# Nanobody design against an RNA recognition motif from Mucilaginibacter

Target, a Mucilaginibacter RNA recognition motif: MAKLFVVGFSREMDEISLLELFTTYCTVGTLTIVRDQETNESRCFGFVTVLDPAGAKRAIEALDGIVIDGRTISVRLTGNETSQKQEPARPFSRKPDQGSKTQRAKRPRR

Starting nanobody, numbered sequentially along the chain: QVQLVESGGGLVQAGDSLRLSCAASGLTGSISRSGWFRQAPGREREFVASIDWDGNPVYGTDSVKGRFAISRDNAKNTMYLQMNSLKPEDTAVYYCAAKETYPYYGGQAYWGQGTQVTVSS

Folding the sequences together gives this model.
Amino acid sequence: MAKLFVVGFSREMDEISLLELFTTYCTVGTLTIVRDQETNESRCFGFVTVLDPAGAKRAIEALDGIVIDGRTISVRLTGNETSQKQEPARPFSRKPDQGSKTQRAKRPRR
Amino acid sequence: QVQLVESGGGLVQAGDSLRLSCAASGLTGSISRSGWFRQAPGREREFVASIDWDGNPVYGTDSVKGRFAISRDNAKNTMYLQMNSLKPEDTAVYYCAAKETYPYYGGQAYWGQGTQVTVSS
């Protein structure tokens, strides 16, 4: 079982649509989109628990860097080194130190 | 005009069970995936459970997975959520949602109006 961090999708992405995207590549256990408590608006990030380890790898390989509705989606394993689910800051797009300096494109671990 | 109608909500005591139903009408095709979400006052909307055409369920949290069971009756275009061992923290408005088969992940999602579930201690 692996937990994935997913970020970069538009505010219009809903849980069923995101679920369908992931179920193409893996067996999803749980899926959560983080939303503002007052407005219910998406914070454009969430978490997906994947039951099969091979599926987690397939999902990352297929979905990390994919463009949906002009937005680039980032998917990465959060395991024991994860950031808090209780995200107090903006989605990572505002800050380059989250590997955007390396621009994920170098993906040494492909 | 597609409609999703929830039923089965109500006021119960901790430890009780409820069965929610979500009936779809007005469809021209079939539903690829449907599910339940819930929202308590002042809280974010939470994914509870979903089920695909083949009957494979997905649950939102481990605490739900052990107590709730989702199922569907494809002949009636109806989805069910059996909720057992209810706790006060399960109190919320429960919404059903469904996606049509076409296309895979860009299609129209439909939402019901919600049904209140209240669990008193």

Every structure and effect described here comes from prediction, and no binding was measured.

## 1. Ser32Gly

Ser32Gly, in CDR1, is predicted to be harmless. The serine's hydrogen bond to target Glu20 disappears, the nanobody repositions, and its Trp111 meets target Glu15. That bond seems dispensable here, but the mutant offers no advantage and is not kept.

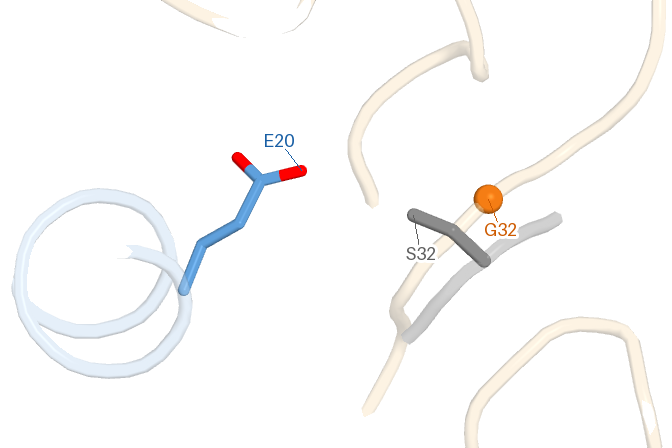
Ser32Gly beside target Glu20, with the old side chain gray, the new one orange and target residues blue. Only one of the repeated predictions is pictured each time, with dashes for its possible hydrogen bonds; the text goes by what most predictions agree on, which may be fewer bonds.

## 2. Pro103Phe

The CDR3 swap Pro103Phe comes out far ahead in the prediction and gives the new parent sequence. Neither side chain holds a steady target contact, so the effect is probably indirect, perhaps through freeing the loop from proline's constraint. The nanobody resettles, gaining contacts with target Glu15, Thr23 and Thr32 while giving up others at Ile16, Val28 and Leu31.

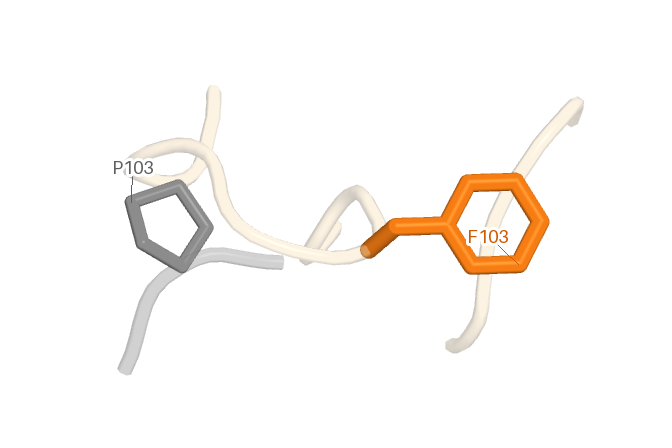
Pro103Phe, with the old binder laid onto the new pose and no target residue close enough to draw.

## 3. Pro57Arg and Val58Met

Together, Pro57Arg and Val58Met in CDR2 are predicted to be helpful, and both are carried forward. Valine only grazes target Val28, whereas the longer, flexible methionine lies against target Thr23, Thr27 and Val28. Binder Arg33 also regains target Ile16. Position 57 has no lasting contact either way, making methionine the likelier contributor, though the pair cannot be separated.

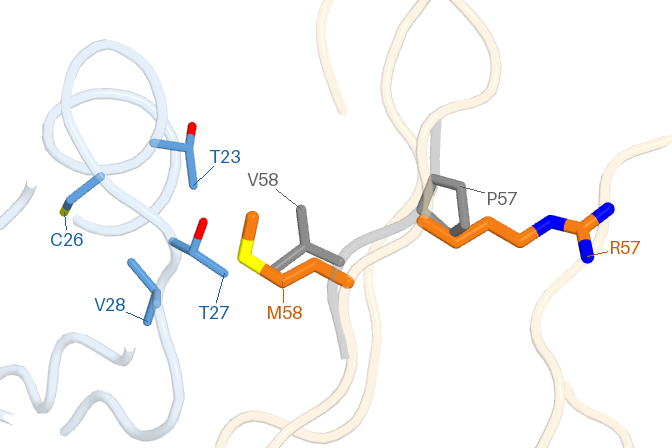
Val58Met and Pro57Arg with target Thr23, Cys26, Thr27 and Val28.

## 4. Arg33Tyr

Arg33Tyr, in CDR1, comes out behind the parent sequence in the prediction. Arginine lies along the target helix, forming a salt bridge with Glu20 and a hydrogen bond to Thr23. Tyrosine still covers target Ile16, Leu19 and Glu20 but makes neither polar link. Binder Ser32 loses its bond to Glu20 too, and a new salt bridge from binder Lys99 apparently cannot compensate.

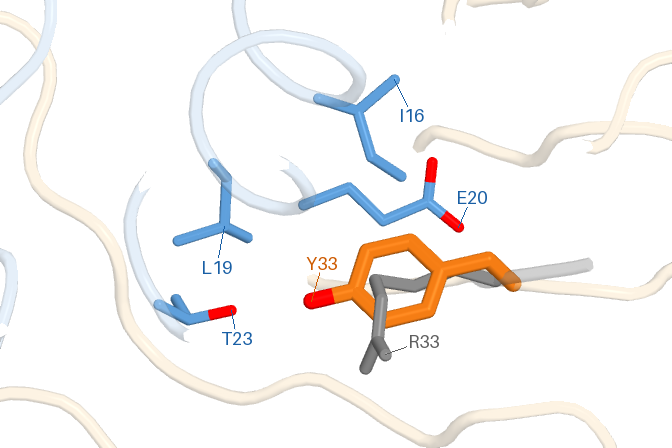
Arg33Tyr with target Ile16, Leu19, Glu20 and Thr23, the old binder laid onto the new pose.

## 5. Lys99Thr

Lys99Thr, in CDR3, is predicted to destabilize the complex severely, leaving no reliable placement for the nanobody. Lysine hydrogen-bonds to target Ser17 and rests against Glu20. Threonine probably lacks both the reach and the positive charge that suit this acidic helix, so lysine stays.

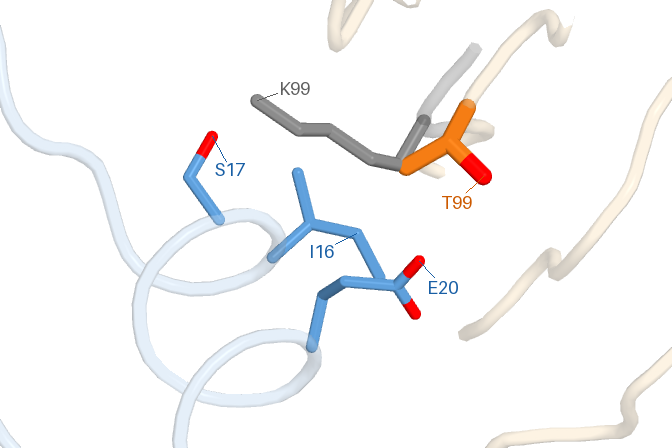
Lys99Thr with target Ile16, Ser17 and Glu20, the mutant laid onto the earlier design's pose.

## 6. Ser32Ala and Met58Thr

With Ser32Ala and Met58Thr, the mutant falls far behind in the prediction, and its docking becomes uncertain. Alanine cannot make serine's hydrogen bond to target Glu20, and threonine is probably too short to span target Thr23, Thr27 and Val28. Since glycine is tolerated at position 32, suspicion leans toward the loss of methionine.

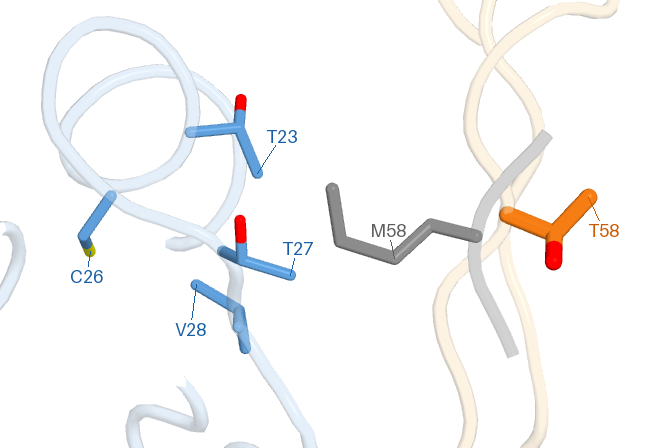
Met58Thr with target Thr23, Cys26, Thr27 and Val28.

## 7. Arg33Pro and Gly35Ile

The CDR1 pair Arg33Pro and Gly35Ile is predicted to be very harmful. Proline retains none of arginine's contacts. Isoleucine reaches target Ile16 and Leu19, but the nanobody moves and its Phe37 leaves target Glu15 and Ile16. The lost salt bridge, a distorted backbone or crowding by isoleucine could each contribute.

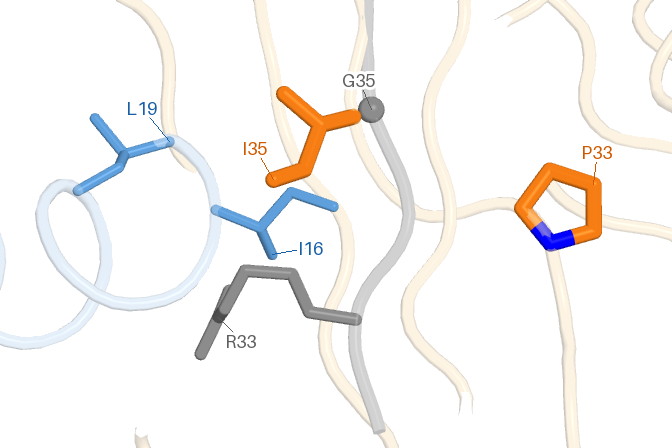
Arg33Pro and Gly35Ile with target Ile16 and Leu19, the old binder laid onto the new pose.

## 8. Ser50Tyr and Gln108Lys

Ser50Tyr in CDR2, with Gln108Lys in CDR3, is predicted to stabilize the complex, and this mutant becomes the parent sequence. Serine only brushes target Leu19, while the tyrosine ring covers both Ile16 and Leu19, taking over this hydrophobic patch from binder Arg33. The backbone of binder Gly106 now hydrogen-bonds to target Glu20, and Ser32 lets go of it. Position 108 stays clear of the target, so tyrosine is the more plausible cause, although it is not tested alone.

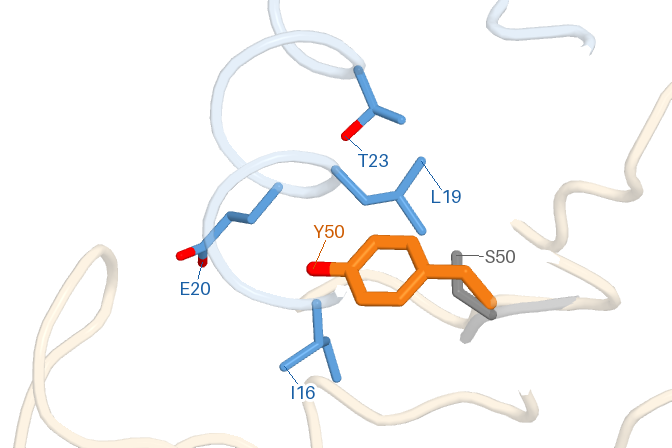
Ser50Tyr with target Ile16, Leu19, Glu20 and Thr23, the old binder laid onto the new pose.

## 9. Arg33Tyr and Met58Thr

Combining Arg33Tyr with Met58Thr puts the mutant far behind in the prediction. Tyr33 touches target Ile16, Leu19 and Glu20 and hydrogen-bonds to Thr23, but the salt bridge is gone. Thr58 gives up methionine's hold on target Thr23 and merely skims Thr27 and Val28. Binder Gly106 also releases Glu20. Broader aromatic contact does not appear to cover these losses.

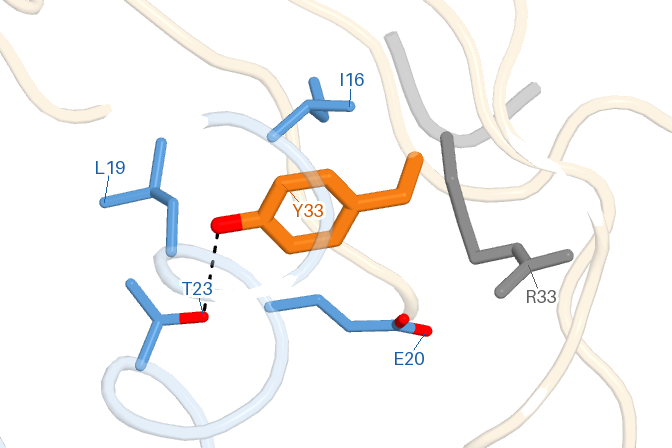
Arg33Tyr with target Ile16, Leu19, Glu20 and Thr23.

## 10. Tyr50Phe and Gly107Ser

Tyr50Phe with Gly107Ser is predicted to be harmful. Phenylalanine keeps target Ile16 and Leu19 covered and adds Glu20, while the new CDR3 serine just reaches target Ser17. However, binder Lys99 leaves target Ile16, and Gly106 loses its bond to Glu20. The loop may need glycine's flexibility at 107, though the missing tyrosine hydroxyl could also matter.

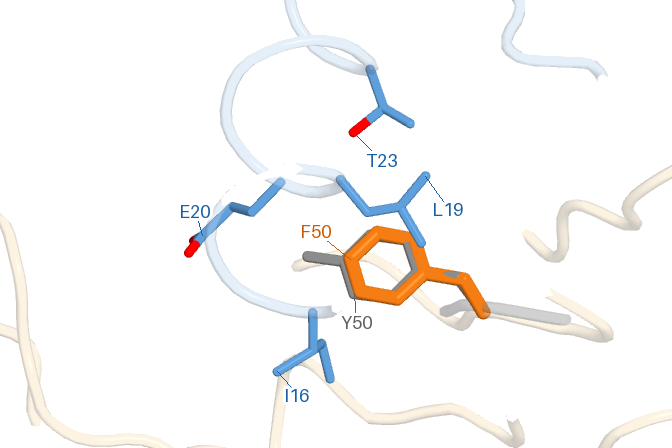
Tyr50Phe with target Ile16, Leu19, Glu20 and Thr23.

## 11. Asp54Ser and Met58Thr

The CDR2 swaps Asp54Ser and Met58Thr are predicted to destabilize the complex greatly. Position 54 has no steady contact before or after, and Thr58 loses target Thr23. As the nanobody moves, its Thr61 and Gly106 lose their backbone hydrogen bonds to target Gly29 and Glu20, respectively. Every Thr58 mutant fares badly, which implicates that swap, although it always has a partner.

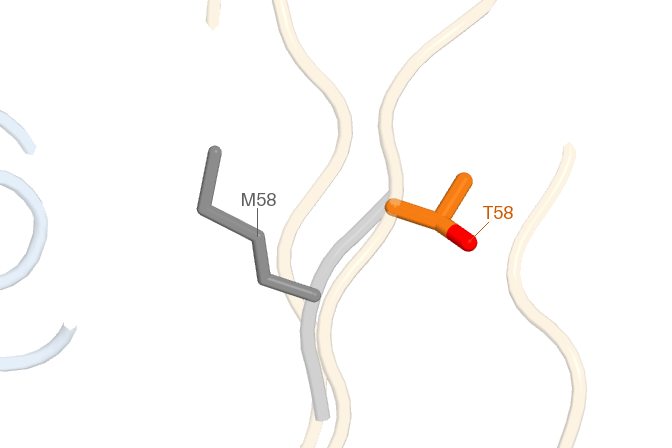
Met58Thr, with the old binder laid onto the new pose and no target residue near enough to show.

## 12. Tyr104Met

Tyr104Met, in CDR3, comes out level in the prediction, and the parent sequence stands. Tyrosine lightly touches target Glu20, Lys101 and Ala105, whereas methionine leans on target Lys106. Contacts with this probably flexible C-terminal tail seem to matter little.

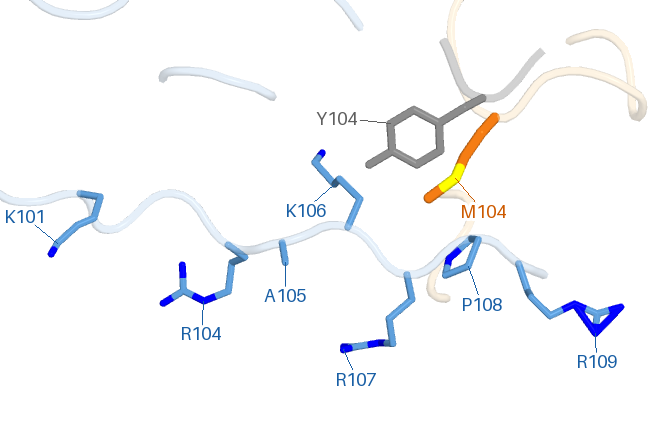
Tyr104Met with target Lys101 and the stretch from Arg104 to Arg109.

## 13. Tyr50Ile and Tyr59Met

A large predicted setback follows Tyr50Ile and Tyr59Met in CDR2. Isoleucine keeps target Leu19 but misses Ile16, and position 59 only grazes target Val28 with either side chain. The nanobody shifts, breaking its Gly106 bond to target Glu20. Hydrophobicity at 50 may be insufficient without a ring's breadth, though the second swap clouds this reading.

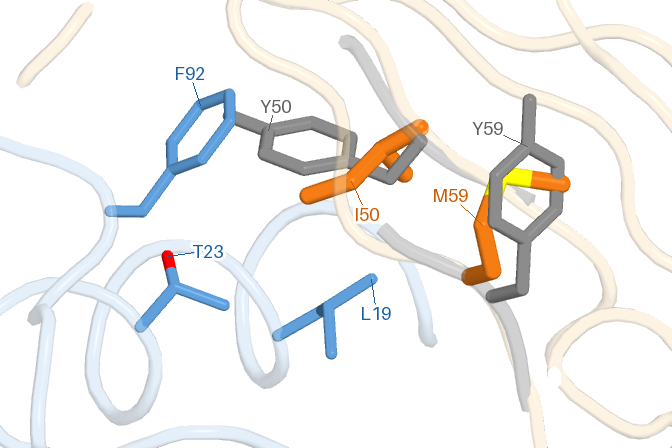
Tyr50Ile and Tyr59Met with target Leu19, Thr23 and Phe92, the old binder laid onto the new pose.

## 14. Asp54Glu and Gly106Asp

Asp54Glu with Gly106Asp is predicted to be strongly harmful. Position 54 remains out of contact, while Asp106 loses glycine's backbone bond to target Glu20. In the altered arrangement, binder Arg33, Phe37 and Arg45 lose contacts with target Glu20, Ile16 and Glu15, respectively. A carboxylate near Glu20 would be repelled and could also reshape CDR3.

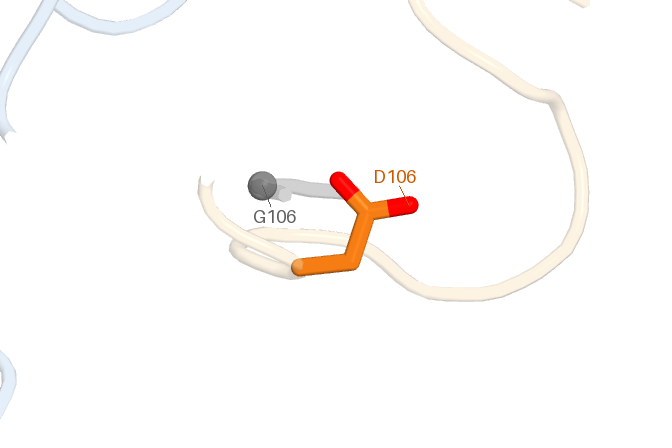
Gly106Asp, with the old binder laid onto the new pose and no target residue within drawing range.

## 15. Tyr50His and Asp52Ile

In the prediction, the CDR2 pair Tyr50His and Asp52Ile ends up far behind. The smaller, more polar histidine contacts target Leu19 and Thr23 but leaves Ile16, and Ile52 drops aspartate's faint contact with target Lys101. The nanobody slides, trading its backbone bond with target Gly29 for one with Leu31. Uncovering Ile16 may again be costly.

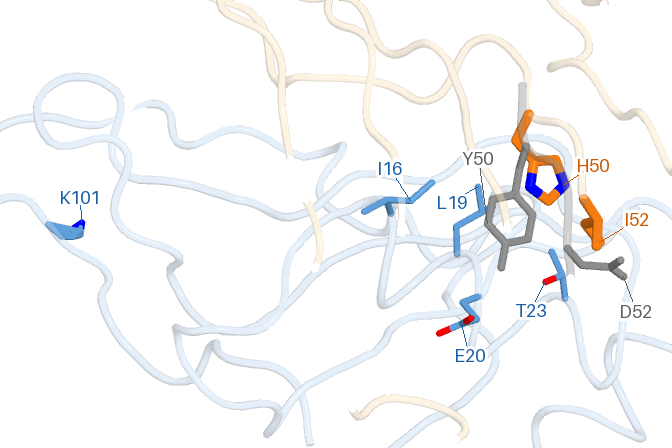
Tyr50His and Asp52Ile with target Ile16, Leu19, Glu20, Thr23 and Lys101.

## 16. Arg33Leu and Asp52Glu

Arg33Leu with Asp52Glu is predicted to destabilize the complex substantially. Leucine settles against target Ile16, Leu19 and Glu20 but cannot form a salt bridge, and Glu52 has no steady contact. The nanobody reorients, taking its Tyr50 off target Ile16 and its Met58 off Thr23. Leucine may compete for the patch that Tyr50 already covers.

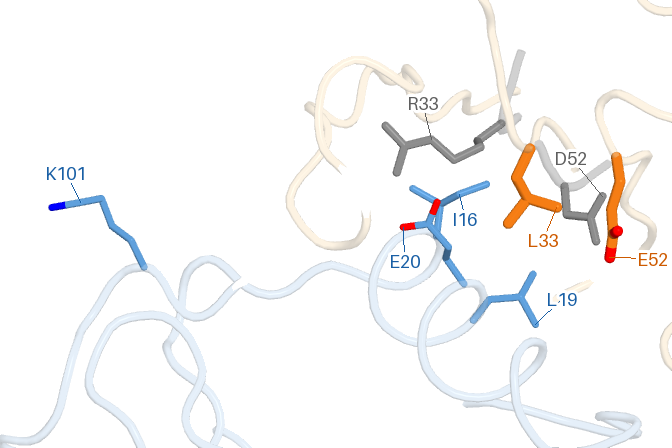
Arg33Leu and Asp52Glu with target Ile16, Leu19, Glu20 and Lys101.

## The best design

The best design is mutant 8, which carries Ser50Tyr, Pro57Arg, Val58Met, Pro103Phe and Gln108Lys. It comes out far ahead of the start in the prediction, with a confidently modelled interface.

Final sequence: QVQLVESGGGLVQAGDSLRLSCAASGLTGSISRSGWFRQAPGREREFVAYIDWDGNRMYGTDSVKGRFAISRDNAKNTMYLQMNSLKPEDTAVYYCAAKETYFYYGGKAYWGQGTQVTVSS

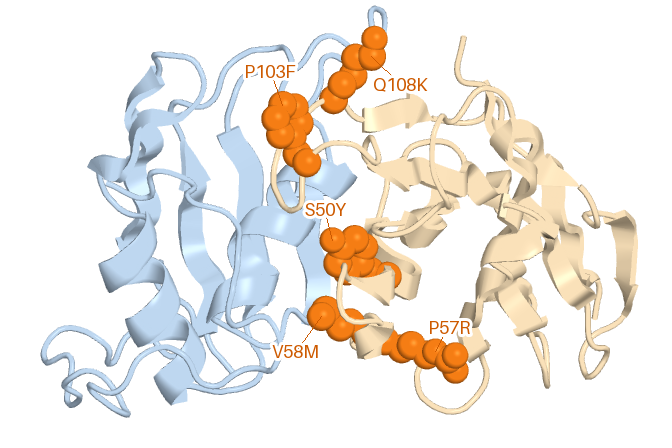
The final complex, with the target pale blue, the binder pale orange and side chains that differ from the start as orange spheres.

## What this target wants

The predictions favor a binder that covers the target helix around Ile16 and Leu19 with large hydrophobic side chains and meets its acidic residues with positive ones. Binder Tyr50, Phe37, Phe47 and Trp111 supply the aromatic cover. Binder Arg33 and Arg45 form salt bridges with target Glu20 and Glu15, respectively, and the long Lys99 hydrogen-bonds to target Ser17.

Around this core, the predictions favor methionine's reach at binder position 58, toward target Thr23, and backbone hydrogen bonds from binder Thr61 to target Gly29 and from binder Gly106 to target Glu20. Phenylalanine is preferred to proline at binder position 103, despite making no steady contact.

Binder positions 32 and 104 each tolerate the single swap tried. The predictions argue against removing the charge at 33 or putting threonine at 99. On the less direct evidence of paired swaps, they also argue against a short side chain at 58, a smaller one at 50, and replacing the glycines at 106 and 107, especially with an acid near target Glu20.